A lone histidine sits on a helix among leucines and a glutamate, near a strand and several lysine-bearing loops. This is the site studied here on an archaeal NusA-like transcription termination signal-binding factor, and the binder is a nanobody. Every structure and outcome below is a prediction, with no measured affinity behind it.

Target sequence: MMEKQKTVYDLELIKIINLFENITKARVKDAFYMKEVLTFIVFEGDMFKALGKNLVNLHRIEELLKKKVKIVEFNNDLVKFTANLIFPYKVKSITVEDKIVTIIDDDTKTKGLIIGAKAQNLRQYESVVKKYFDIEEIKVV

Starting nanobody: QVQLQESGGGLVQPGGSLRLSCAASGTDYGFNLMGWYRQAPGKERELVASIYANIGTGYAESVEGRFTISRDNVKNTLYLQMNSLKPEDTAMYYCRDSSTDSWGQGTQVTVSS

A model of the two together, with the target as the first chain:
Amino acid sequence: MMEKQKTVYDLELIKIINLFENITKARVKDAFYMKEVLTFIVFEGDMFKALGKNLVNLHRIEELLKKKVKIVEFNNDLVKFTANLIFPYKVKSITVEDKIVTIIDDDTKTKGLIIGAKAQNLRQYESVVKKYFDIEEIKVV
Amino acid sequence: QVQLQESGGGLVQPGGSLRLSCAASGTDYGFNLMGWYRQAPGKERELVASIYANIGTGYAESVEGRFTISRDNVKNTLYLQMNSLKPEDTAMYYCRDSSTDSWGQGTQVTVSS
Repeated sequence: MMEKQKTVYDLELIKIINLFENITKARVKDAFYMKEVLTFIVFEGDMFKALGKNLVNLHRIEELLKKKVKIVEFNNDLVKFTANLIFPYKVKSITVEDKIVTIIDDDTKTKGLIIGAKAQNLRQYESVVKKYFDIEEIKVV
Repeated sequence: QVQLQESGGGLVQPGGSLRLSCAASGTDYGFNLMGWYRQAPGKERELVASIYANIGTGYAESVEGRFTISRDNVKNTLYLQMNSLKPEDTAMYYCRDSSTDSWGQGTQVTVSS
């Protein structure tokens, strides 16, 4: 049995998803918090709807919610989805072998931002990707 | 809590250029909705340009084609390149993190002959 606090939290997300879809007309695949950042995964092709011309939809969403918002476009390709999830950081390459996703880059600062303190960001990216893809681990080299 | 500090303002002749910078500290703002606002004396503060990550931008009609917003995720710095400046661009310019409603102190831009 889930705790009552978690049940209330799930209801709040449903309301937030409805608000987002009503304002943007983008289709939401998933929504959750990564740390304190409210993250929406939208279906492929809906990123422009989510943002709106001149970012008008995103401005409206952030005004109403008073929260940091990240929008990620879903993709059925594991490598492309991983790239979308770690934006705005651009990396040299992303490869997959034996259920291990390897993010490759030469810049130490970029790798540090992707990994985060005590690998907190990297573990969060892993958790999100595992919802949709059969992987064991994400590494950064 | 985001701390924002603008710089790069100054006095410039019509047709000139300036590049404003906004240094952010205290958080990773790479995917936050960030923007530049301006306020002329006796006028309401208005949105000039906004950016989401490095994939989405928006501009006020009055500056479109002349101003370019950009950012550096590694330096946590937001930029506004202002070209073809006009006297009506004279204002105090502020950077803002919309998600936390955090504002910088402002940098003055004066366009005068």

Numbering is sequential along each chain, with no antibody scheme applied. At the start, the nanobody's Leu33, Leu47 and Ser50 gather around the target's His59, while its CDR2 loop lies along a largely hydrophobic patch. All mutations are in the nanobody, and each mutant is compared with the template, the best design so far.

Q: What does L33I, in CDR1, do to the starting design?

A: Predicted affinity is far lower. Leu33 rests against the target's helical Leu58, His59 and Glu62, whereas the isoleucine mutant cannot be placed with confidence. Isoleucine is equally hydrophobic but branches nearer the backbone, so shape probably matters here. The template stays.

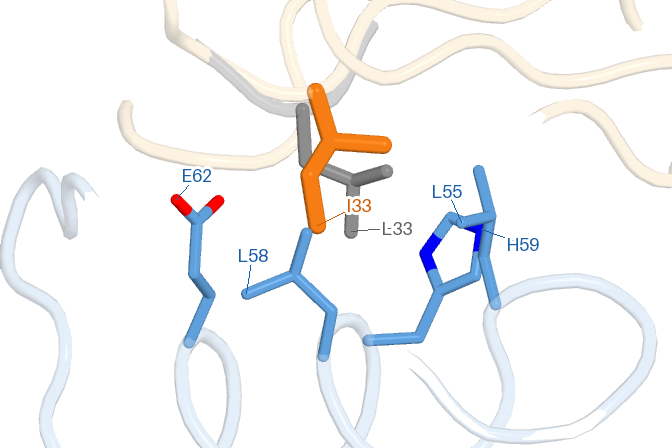
L33I beside the target's Leu55, Leu58, His59 and Glu62, with the old side chain gray, the new one orange and target residues blue. The close-ups each come from a single predicted structure, whose polar contacts are dashed; a bond that most other predictions lack is treated as absent in the text.

Q: How does N32Q, one position earlier, fare?

A: The mutant is inferior by the score and is dropped. Asn32 lies against the target's Lys68, but the longer glutamine only brushes Val69, Lys70 and Pro88. The nanobody's Ile55 also leaves the target's Met47. The extra reach seems to give the amide no useful partner.

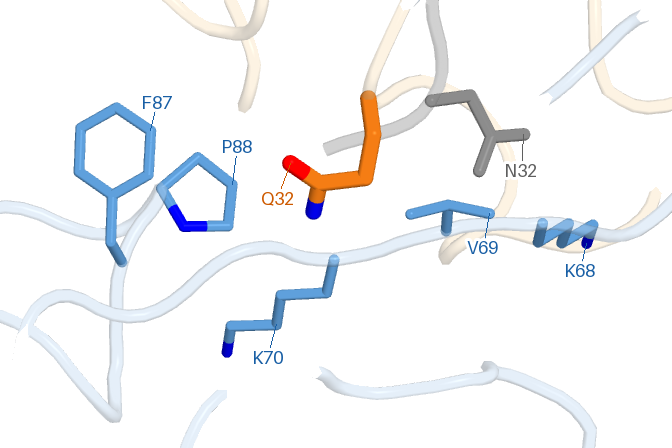
N32Q with the target's Lys68, Val69, Lys70, Phe87 and Pro88.

Q: What happens with L33Y?

A: By the model, this nanobody is much less likely to bind. Leucine's fit against the target's Leu58, His59 and Glu62 gives way to an uncertain pose. A rigid aromatic ring may be too bulky for the space, and Leu33 is retained.

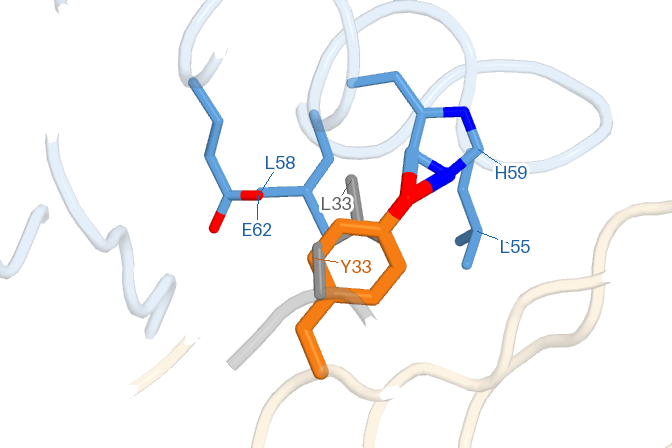
L33Y with the target's Leu55, Leu58, His59 and Glu62.

Q: What is the effect of Y52F+G58A, both in CDR2?

A: Predicted affinity is much lower, and neither mutation is kept. Tyr52 sets its ring against the target's Leu51, Leu55 and Leu58 and hydrogen-bonds to the backbone of Ile71, while Gly58 grazes the target's Asn54 and Leu55. The mutant has no reliable pose. Phenylalanine lacks the hydroxyl and alanine adds a methyl group, but this pair cannot show which matters.

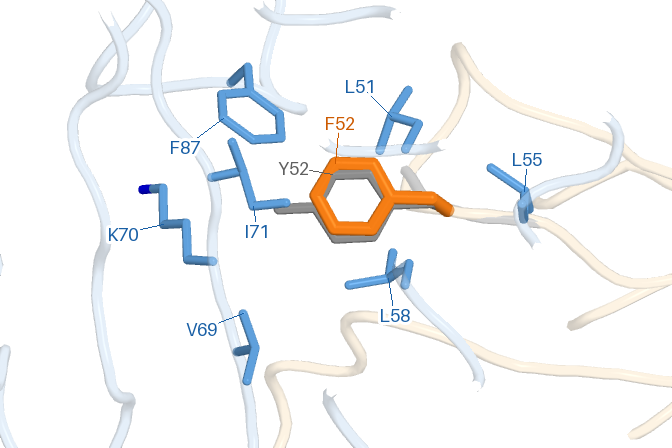
Y52F, laid onto the template's pose, with the target's Leu51, Leu55, Leu58, Ile71 and Phe87.

Q: And Y52V by itself?

A: It is far inferior by the score, so Tyr52 stays. Again the model finds no dependable placement. Valine is probably too short to cover the target's leucines, and its side chain cannot hydrogen-bond to Ile71. Hydrophobicity alone appears insufficient here.

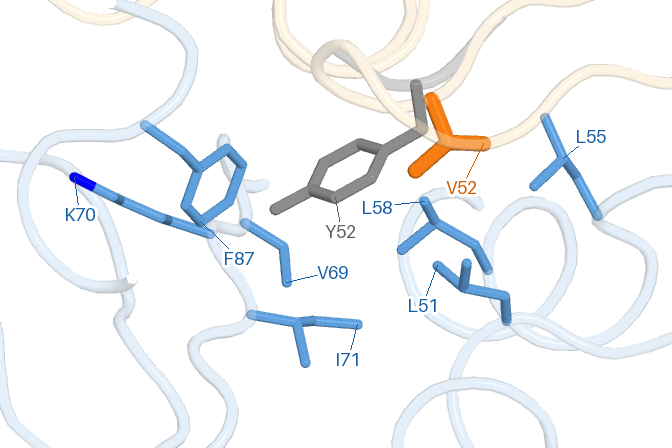
Y52V, laid onto the template's pose, with the target's Leu51, Leu55, Leu58, Ile71 and Phe87.

Q: What follows from G56W, further along CDR2?

A: Predicted affinity is higher, and this mutant becomes the template. Gly56 hardly reaches the target's Leu51 and Leu55, whereas tryptophan settles on Met47, Leu51 and Phe87. Its broad ring plausibly buries hydrophobic surface that glycine leaves open. The nanobody's Ile55 gives up Met47, but its Asn54 now meets the target's Pro88 and its Ser98 hydrogen-bonds to Glu62.

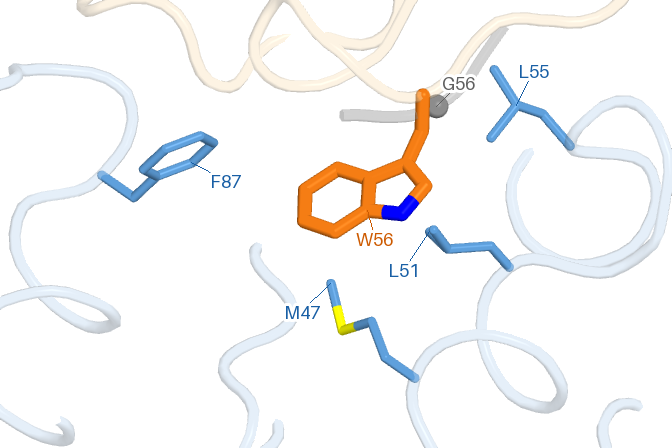
G56W with the target's Met47, Leu51, Leu55 and Phe87.

Q: With Trp56 in place, how does L33I compare?

A: The model rates it much less likely to bind, and it is set aside. Isoleucine touches the target's Leu58, His59 and Glu62 just as leucine does. The losses lie elsewhere: the nanobody's Phe31, Asn54 and Val74 part from the target's Lys70, Pro88 and Lys109, respectively. The altered branching may shift how the nanobody sits, though the local contacts do not explain so large a drop.

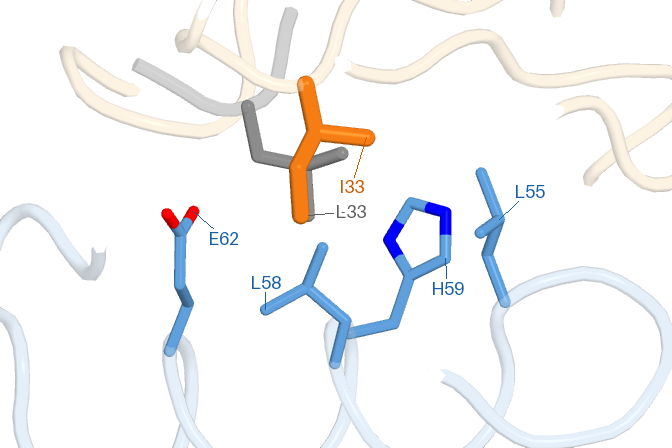
L33I in the Trp56 template, with the target's Leu55, Leu58, His59 and Glu62.

Q: What about L33H+S98K, spanning CDR1 and CDR3?

A: The pair is far inferior by the score and is discarded. His33 still touches the target's Leu58 but hydrogen-bonds to His59 and Glu62 where leucine packs. Lys98 replaces serine's hydrogen bond to Glu62 with packing and a salt bridge. Meanwhile the nanobody's Leu47, Asn54 and Ile55 lose the target's His59, Pro88 and Phe87. The new polar bonds apparently fail to repay the lost packing, though neither mutation can be blamed alone.

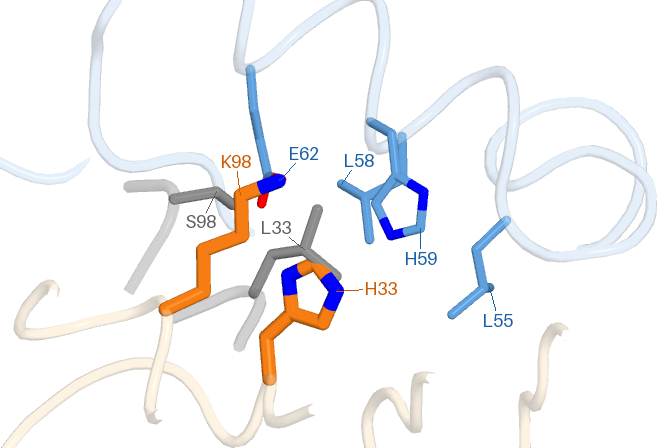
L33H+S98K with the target's Leu55, Leu58, His59 and Glu62.

Q: Where does W56G+G58A leave the design?

A: Predicted affinity is far lower, so the template holds. The ring covering the target's Met47, Leu51 and Phe87 is gone, and no trustworthy pose remains. This sequence is simply the starting design with G58A, and the start does have a defined interface. That suggests alanine is harmful in itself, perhaps by crowding the target's Asn54 and Leu55. It also means the earlier double mutant says little about Y52F.

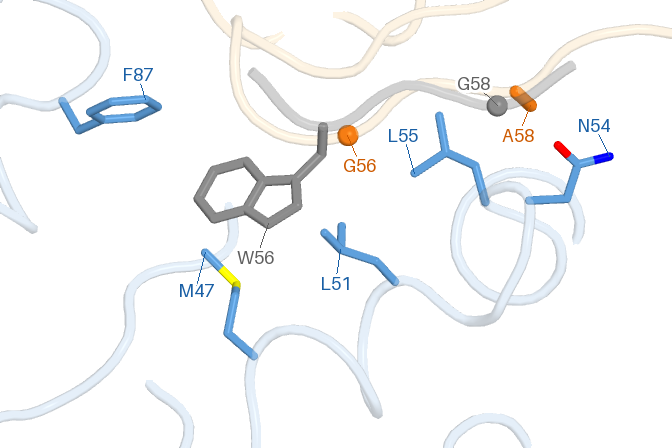
W56G+G58A with the target's Met47, Leu51, Asn54, Leu55 and Phe87.

Q: What does G30R do in CDR1?

A: This mutant is less likely to bind, by the model, and is not kept. Gly30 skims the target's Pro88 and Tyr89, and arginine makes firmer contact with Tyr89. However, the nanobody's Asn54 loses Pro88 and its Val74 loses Lys109. A large side chain here may nudge neighboring loops away.

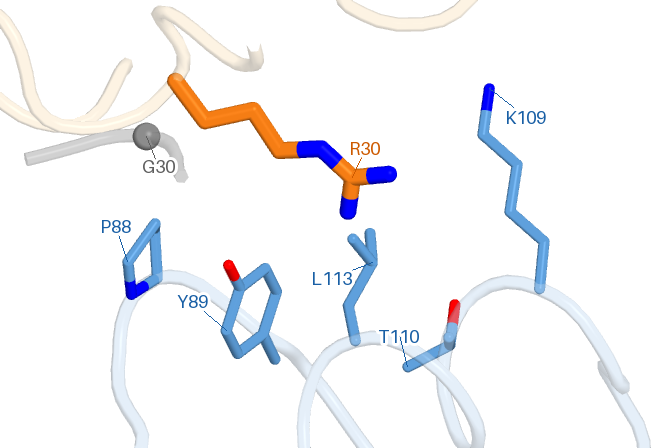
G30R with the target's Pro88, Tyr89, Lys109, Thr110 and Leu113.

Q: How does N32D compare with the template?

A: Predicted affinity is about the same, and the template is unchanged. Asn32 by now only grazes the target's Lys68, and aspartate makes no lasting contact, despite the opposite charges. The nanobody's Val74 also slips off Lys109. Exchanging one marginal polar residue for another seems to matter little.

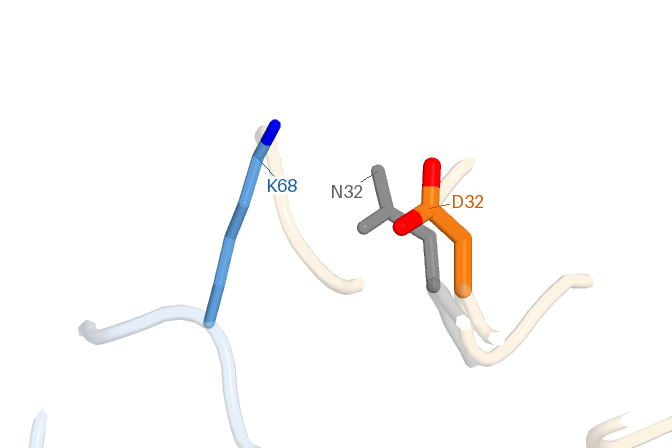
N32D with the target's Lys68.

Q: What comes of A53P+S99H, in CDR2 and CDR3?

A: By the score it is far inferior, and both mutations are dropped. Ala53 touches the target's Phe87, while Ser99 lies against Lys68 and hydrogen-bonds to Glu62, partly through its backbone. The mutant's position on the target is uncertain. Proline could distort CDR2, or histidine could crowd the serine's space, and the two effects cannot be separated.

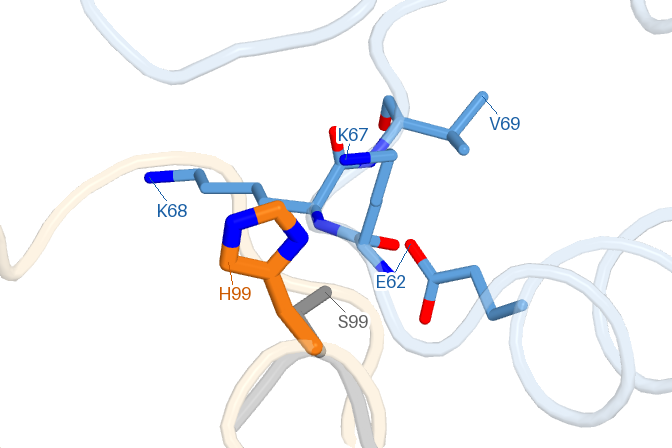
S99H, laid onto the template's pose, with the target's Glu62, Lys67, Lys68 and Val69.

Q: What is the result of G30I+W56G?

A: Predicted affinity is lower, so the template remains. Isoleucine gains contact with the target's Tyr89, as arginine does, but Gly56 merely brushes Leu55 where tryptophan covers Met47, Leu51 and Phe87. The nanobody's Asn54 loses Pro88, and its Ser99 stops hydrogen-bonding to Glu62. Removing the ring is a likely cause, given the result of G56W, although Ile30 may contribute.

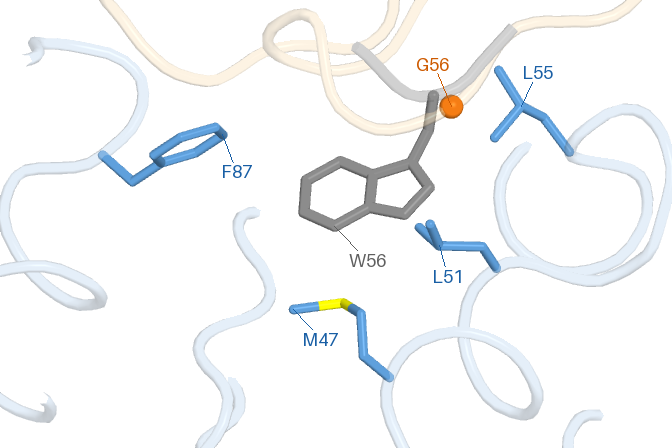
W56G with the target's Met47, Leu51, Leu55 and Phe87.

Q: How do the adjacent CDR2 mutations A53L+N54D fare?

A: The model finds this mutant more likely to bind, making it the new template. Alanine touches the target's Phe87, and leucine extends that contact to Pro88. The nanobody's Asp54 meets Pro88 more lightly than asparagine does, and its Val74 loses Lys109. Fuller coverage of the nonpolar loop is a plausible reason, but the credit belongs to the pair.

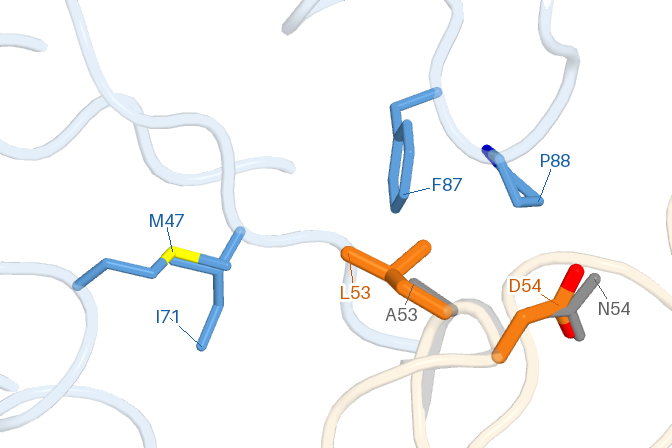
A53L+N54D with the target's Met47, Ile71, Phe87 and Pro88.

Q: On this template, what does L33Y do?

A: Predicted affinity is much lower, and leucine stays. Tyrosine keeps the contacts with the target's Leu58, His59 and Glu62 and adds Leu55. Yet the nanobody's Leu47 and Ser50 both lose His59, including the serine's hydrogen bond. The ring appears to gain its contacts by displacing its neighbors.

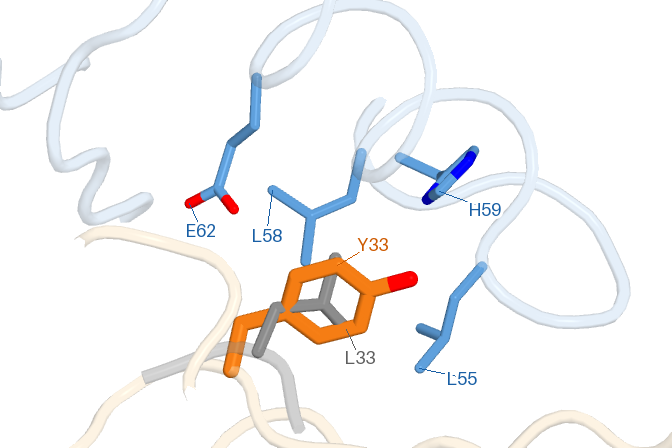
L33Y in the Leu53 and Asp54 template, with the target's Leu55, Leu58, His59 and Glu62.

Q: What does N32L do in CDR1?

A: It is superior by the score and is carried forward. Where asparagine scarcely reaches the target's Lys68, leucine lies against Lys68 and Lys70. Lysines have long hydrocarbon stems, which may explain why leucine helps where glutamine and aspartate do not. The nanobody's Tyr29 also gains the target's Val37, its Asn73 meets Pro88, and its Asp54 forms a salt bridge with Lys90.

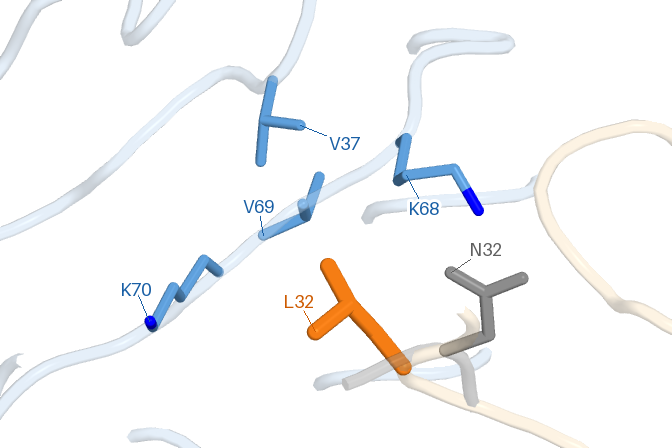
N32L with the target's Val37, Lys68, Val69 and Lys70.

The best design overall is therefore N32L+A53L+N54D+G56W. Its predicted affinity is far higher than that of the start, and its interface is modelled with confidence.

Final nanobody: QVQLQESGGGLVQPGGSLRLSCAASGTDYGFLLMGWYRQAPGKERELVASIYLDIWTGYAESVEGRFTISRDNVKNTLYLQMNSLKPEDTAMYYCRDSSTDSWGQGTQVTVSS

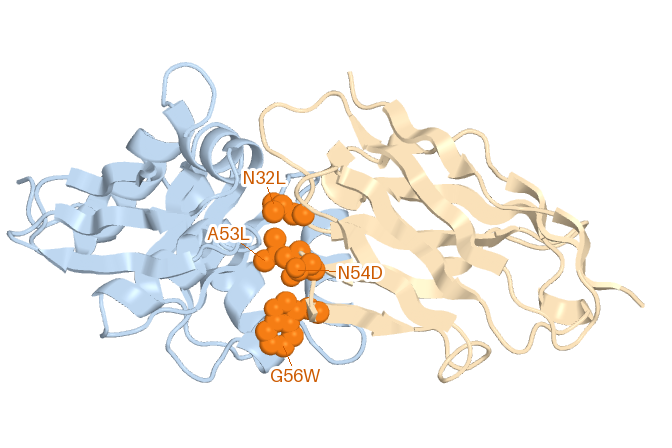
The whole final complex, with the target pale blue, the nanobody pale orange and the side chains that differ from the start as orange spheres.

On the target's helix, the predictions favor leucine at nanobody position 33, with Leu47 and Ser50 undisturbed around His59. They favor Tyr52, which combines a ring on the target's leucines with a hydrogen bond to the Ile71 backbone. The neighboring hydrophobic patch suits large nonpolar side chains: Trp56, which ends up on the target's Met47, Phe48 and Leu51, and Leu53 and Ile55 around its Phe87.

Toward the edges, the model prefers Leu32 along the target's Lys68 and Lys70. The best design also pairs its Asp54 and Asp97 with the target's Lys90 and Lys68, and its Ser98 and Ser99 with Glu62, though these are not tested singly. Glycine remains the favored choice at nanobody position 58 and at 30, where the backbone hydrogen-bonds to Lys68.

The predictions argue against isoleucine or tyrosine at 33, valine at 52, glutamine at 32, arginine at 30 and alanine at 58, and more generally against gaining a local contact at the cost of the packing around it.